# Tuning a nanobody against a DUF2249 protein

The target is a DUF2249 domain-containing protein from Bacteroidota, possibly a single domain of it.

Target sequence: MQTSADNVLDVTVLDPRIKHATIFSRIDALKSGESLTIHNDHDPKPLYYQLLNMHGDAFNWEYLEQGPEWWKVKITIR

Starting nanobody: EVQLVESGGGVVQPGGSLRLSCVASRITLKYDPVAWYRQTPGNQRDWLATIFSDGDKYYADSVKGRFTVSRDNAKNTVYLQMNSLRPEDTALYYCRDVNNDYWGQGTLVTVSS

The target's site spans helical residues K45, P46, Y48, Y49 and L52, strand residues F59 to Y63 and Q66, and loop residues D57 and R78. Numbering is sequential along each chain, not an antibody scheme. All structures and binding outcomes here are computed estimates, and none has been measured.

Each step makes one substitution in the nanobody and is compared with the best design so far.

## 1. Y58R

Q: What does Y58R do in CDR2?

A: It is predicted to be very damaging. The tyrosine rests against the target's K45 and Y49, whereas arginine yields no reliable binding arrangement. Losing the ring and bringing positive charge near K45 may both hurt.

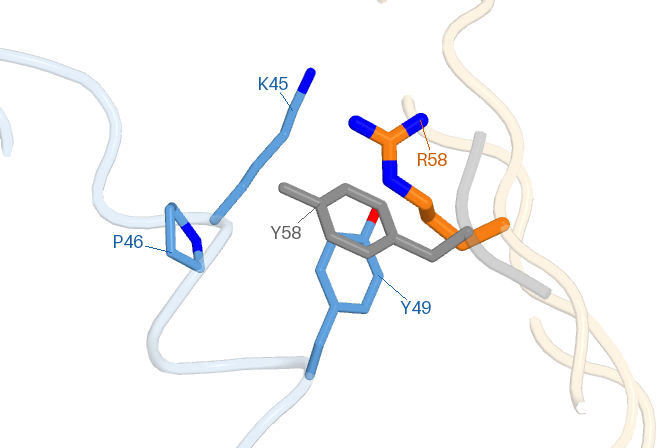
Y58R near target K45, P46 and Y49, with the old side chain gray, the new one orange and target residues blue. These views use one predicted model apiece and draw its polar contacts as dashes; a bond that most other predictions lack is treated as absent in the text.

## 2. Y58H

Q: How does Y58H, a different ring, compare?

A: This variant ranks far lower, and its placement is uncertain. Histidine is smaller and more polar than tyrosine, so it probably covers target K45 and Y49 less well.

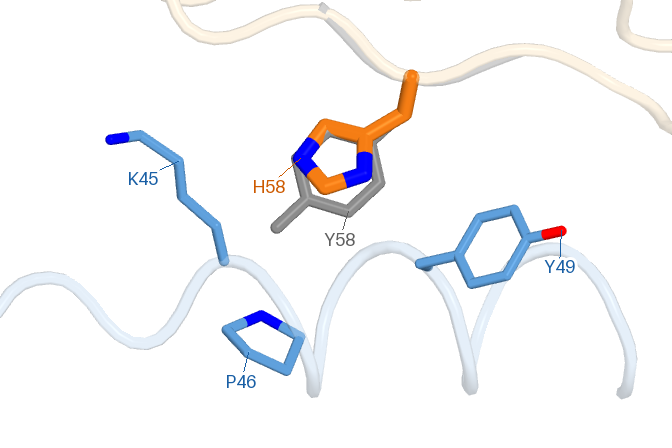
Y58H laid onto the earlier design's pose, near target K45, P46 and Y49.

## 3. T50I

Q: What follows from T50I in CDR2?

A: The substitution is predicted to be highly damaging. Threonine both nestles against target Y48 and hydrogen-bonds to it. Isoleucine lacks the hydroxyl for that bond, and no dependable complex emerges.

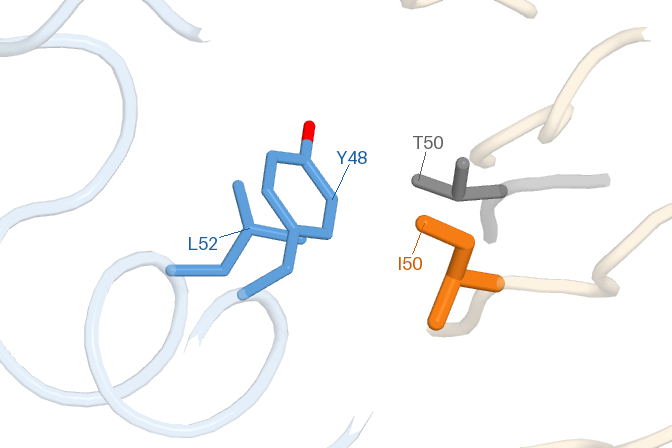
T50I near target Y48 and L52.

## 4. K57T

Q: How does K57T fare in CDR2?

A: It ranks higher and is carried forward. Neither lysine nor threonine keeps a steady contact with the target, so this position's contacts do not explain the gain.

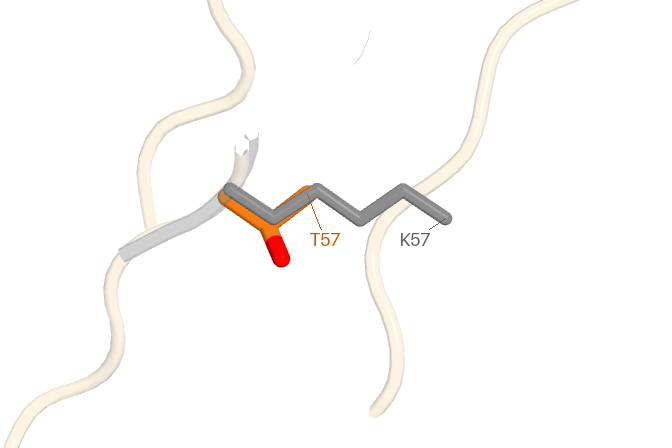
K57T, with no target residue close enough to be drawn.

## 5. T50H

Q: What happens with T50H?

A: The design ranks much lower than the K57T nanobody and has no trustworthy placement. Histidine can form hydrogen bonds, but its ring may not fit where threonine meets target Y48.

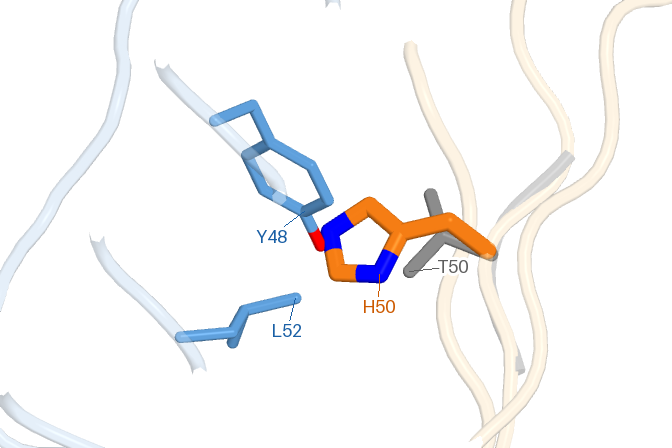
T50H laid onto the earlier design's pose, near target Y48 and L52.

## 6. R96G

Q: What is the effect of R96G in CDR3?

A: It is predicted to be severely damaging. Although close to the target's like-charged R78, the arginine forms a salt bridge with target D57 and a hydrogen bond with N60. Glycine can supply neither and may loosen the loop; the binding arrangement becomes uncertain.

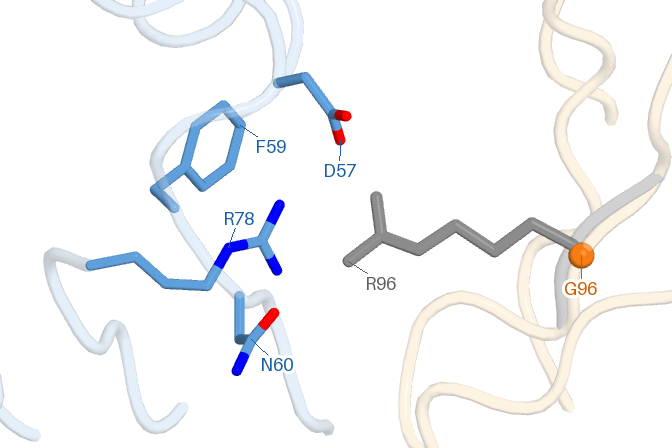
R96G laid onto the earlier design's pose, near target D57, F59, N60 and R78.

## 7. P33L

Q: Where does P33L, in CDR1, leave the design?

A: It ranks far lower. Proline lies against target Y63, while leucine gives no convincing complex. Proline's compact ring and restraint on the backbone may matter more than hydrophobicity alone.

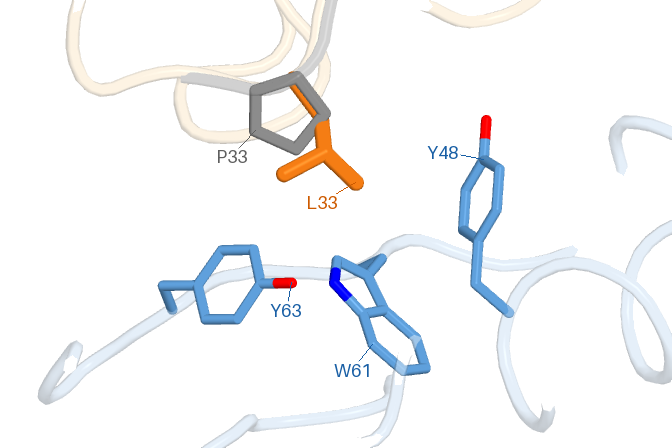
P33L laid onto the earlier design's pose, near target Y48, W61 and Y63.

## 8. Y58R

Q: How does Y58R behave with K57T next door?

A: Again it is predicted to be very damaging. The tyrosine's packing against target K45 and Y49 gives way to an uncertain placement. Removing the neighbouring lysine does not make arginine acceptable.

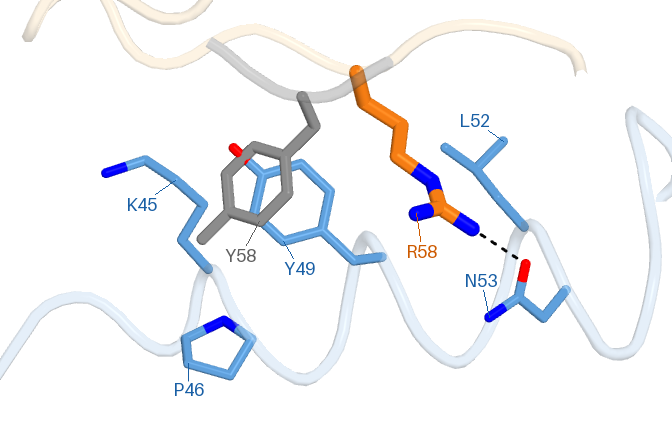
Y58R near target K45, P46, Y49, L52 and N53.

## 9. T50I

Q: What does T50I do alongside K57T?

A: It ranks much lower, though this time its contacts can be read. Isoleucine still leans on target Y48 but loses the hydrogen bond, suggesting that packing alone is insufficient. Nanobody D54 is no longer close to the like-charged target D43, yet any relief fails to compensate.

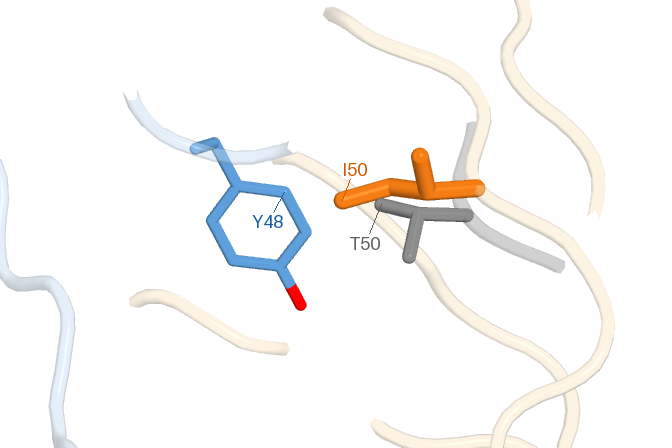
T50I beside target Y48.

## 10. T50A

Q: And T50A, with its smaller side chain?

A: Alanine is predicted to be strongly damaging. It only grazes target Y48 and makes no hydrogen bond, so excess bulk is unlikely to be the whole problem here. Nanobody V98 now meets Y48, and R96 trades its bond to target N60 for one to the F59 backbone. The D54 pairing with target D43 also disappears.

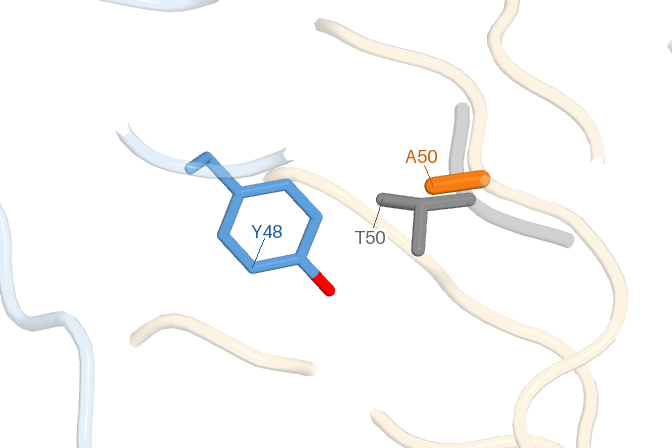
T50A beside target Y48.

## 11. F52W

Q: What comes of F52W in CDR2?

A: The variant ranks far lower, without a reliable placement. Phenylalanine sits among target K45, Y48 and Y63, a space that tryptophan's double ring may overfill.

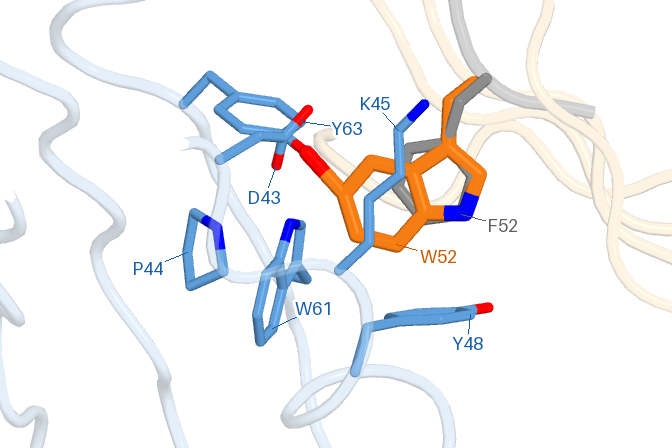
F52W near target D43, P44, K45, Y48, W61 and Y63.

## 12. N99Q

Q: How does N99Q fare in CDR3?

A: It is predicted to be advantageous and joins K57T in the best design so far. Like asparagine, glutamine lies against target E62 and Y63 and hydrogen-bonds to the Y63 backbone. Its longer reach may suit this strand better. Nanobody D54 also loses its closeness to target D43, but so did much lower-ranking variants, leaving the cause uncertain.

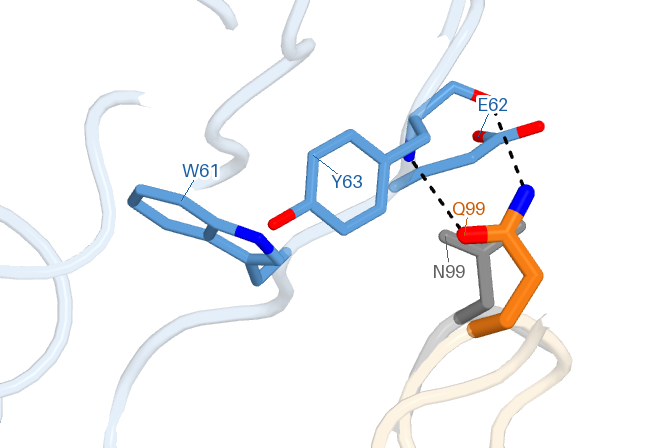
N99Q near target W61, E62 and Y63.

## 13. P33E

Q: What does P33E do in CDR1?

A: It ranks far below the K57T/N99Q design, with no dependable complex. Glutamate puts a flexible, charged side chain where proline meets target Y63. Since leucine also fares badly, losing proline's shape is a likelier shared cause than charge.

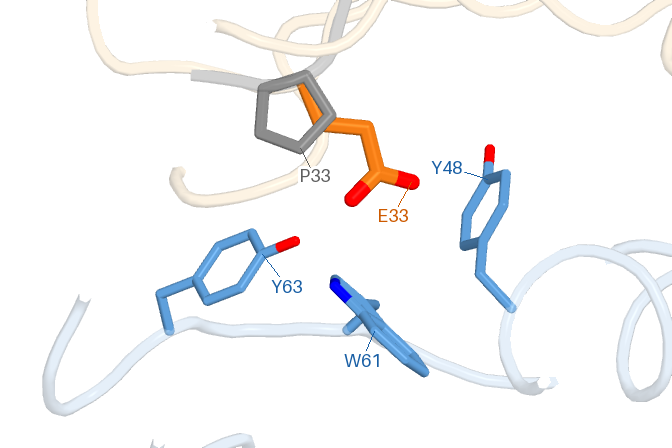
P33E laid onto the earlier design's pose, near target Y48, W61 and Y63.

## 14. F52Y

Q: What difference does F52Y make?

A: The added hydroxyl is predicted to be highly damaging, and the nanobody's placement becomes uncertain. Together with the tryptophan result, this suggests that the space among target K45, Y48 and Y63 has little room for extra bulk or polarity.

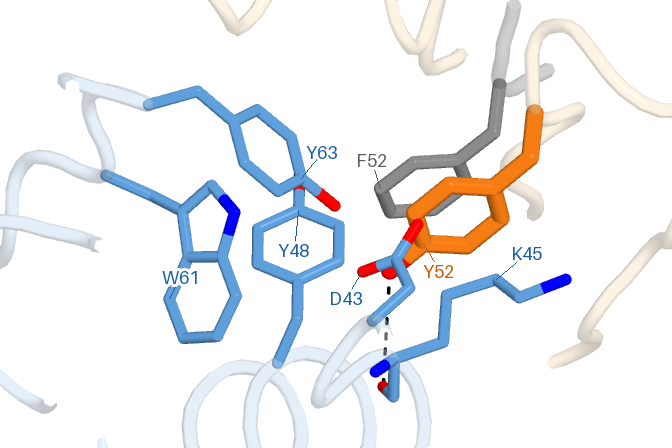
F52Y near target D43, K45, Y48, W61 and Y63.

## 15. T50R

Q: How does T50R turn out?

A: It ranks much lower and gives no convincing complex. Long, charged arginine probably cannot reproduce threonine's close packing and hydrogen bond with target Y48.

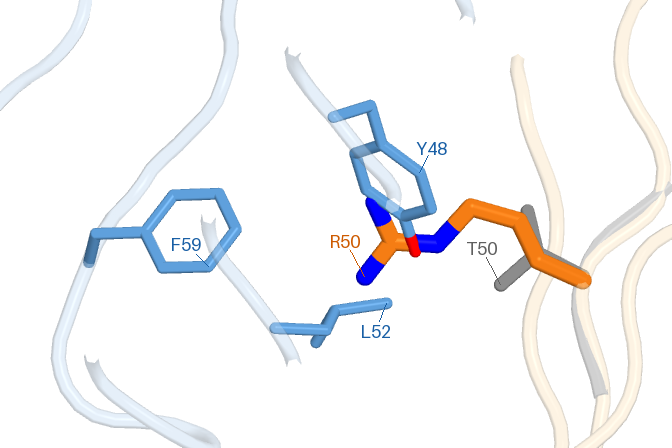
T50R laid onto the earlier design's pose, near target Y48, L52 and F59.

## 16. D101M

Q: What follows from D101M in CDR3?

A: It is predicted to be very damaging. The aspartate, salt-bridged to target R78 in the starting design, now only brushes N60. Methionine sits more fully against N60, but nanobody Y37 loses its hydrogen bond and R96 its salt bridge to target D57, while F52 loses contact with Y63. Those losses plausibly outweigh the local gain.

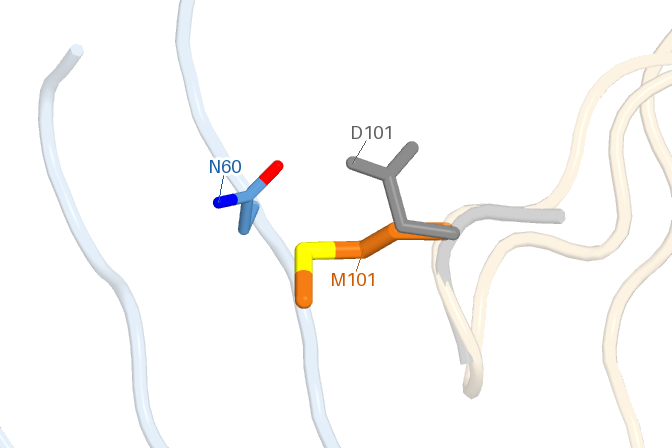
D101M beside target N60.

## The resulting design

The best design overall is K57T/N99Q. It ranks far higher than the start, and its interface is predicted with confidence.

Final sequence: EVQLVESGGGVVQPGGSLRLSCVASRITLKYDPVAWYRQTPGNQRDWLATIFSDGDTYYADSVKGRFTVSRDNAKNTVYLQMNSLRPEDTALYYCRDVQNDYWGQGTLVTVSS

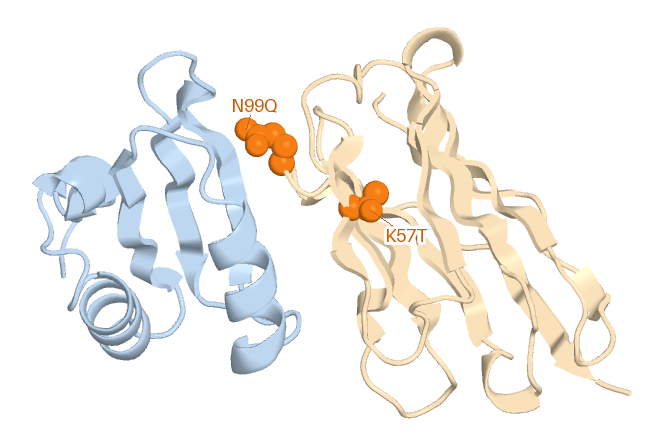
The final complex, with the target pale blue, the nanobody pale orange and the K57T and N99Q side chains as orange spheres.

## What this target wants

On the target's helix, the predictions favor closely fitted nanobody side chains: phenylalanine at 52 among K45, Y48 and Y63, tyrosine at 58 against K45 and Y49, and a small hydroxyl-bearing threonine at 50 for Y48. Along the strand, they favor proline at 33 and glutamine at 99, both meeting Y63. Arginine at 96 links to target D57 and N60. Aspartate at 101 and threonine at 57 are preferred despite little or no direct contact.

Other modelled contacts are untested by substitution. Nanobody D54 and D56 pair with target K45, W47 covers Y49 and L52, and Y37 and R45 engage D57. Nanobody K64 hydrogen-bonds to Y49, and the Y31 backbone to Q66.

The predictions argue against enlarging F52, replacing the Y58 ring with arginine or histidine, removing P33 or R96, exchanging T50 for nonpolar or bulky residues, and gaining packing at 101 at the expense of the bonds to target D57.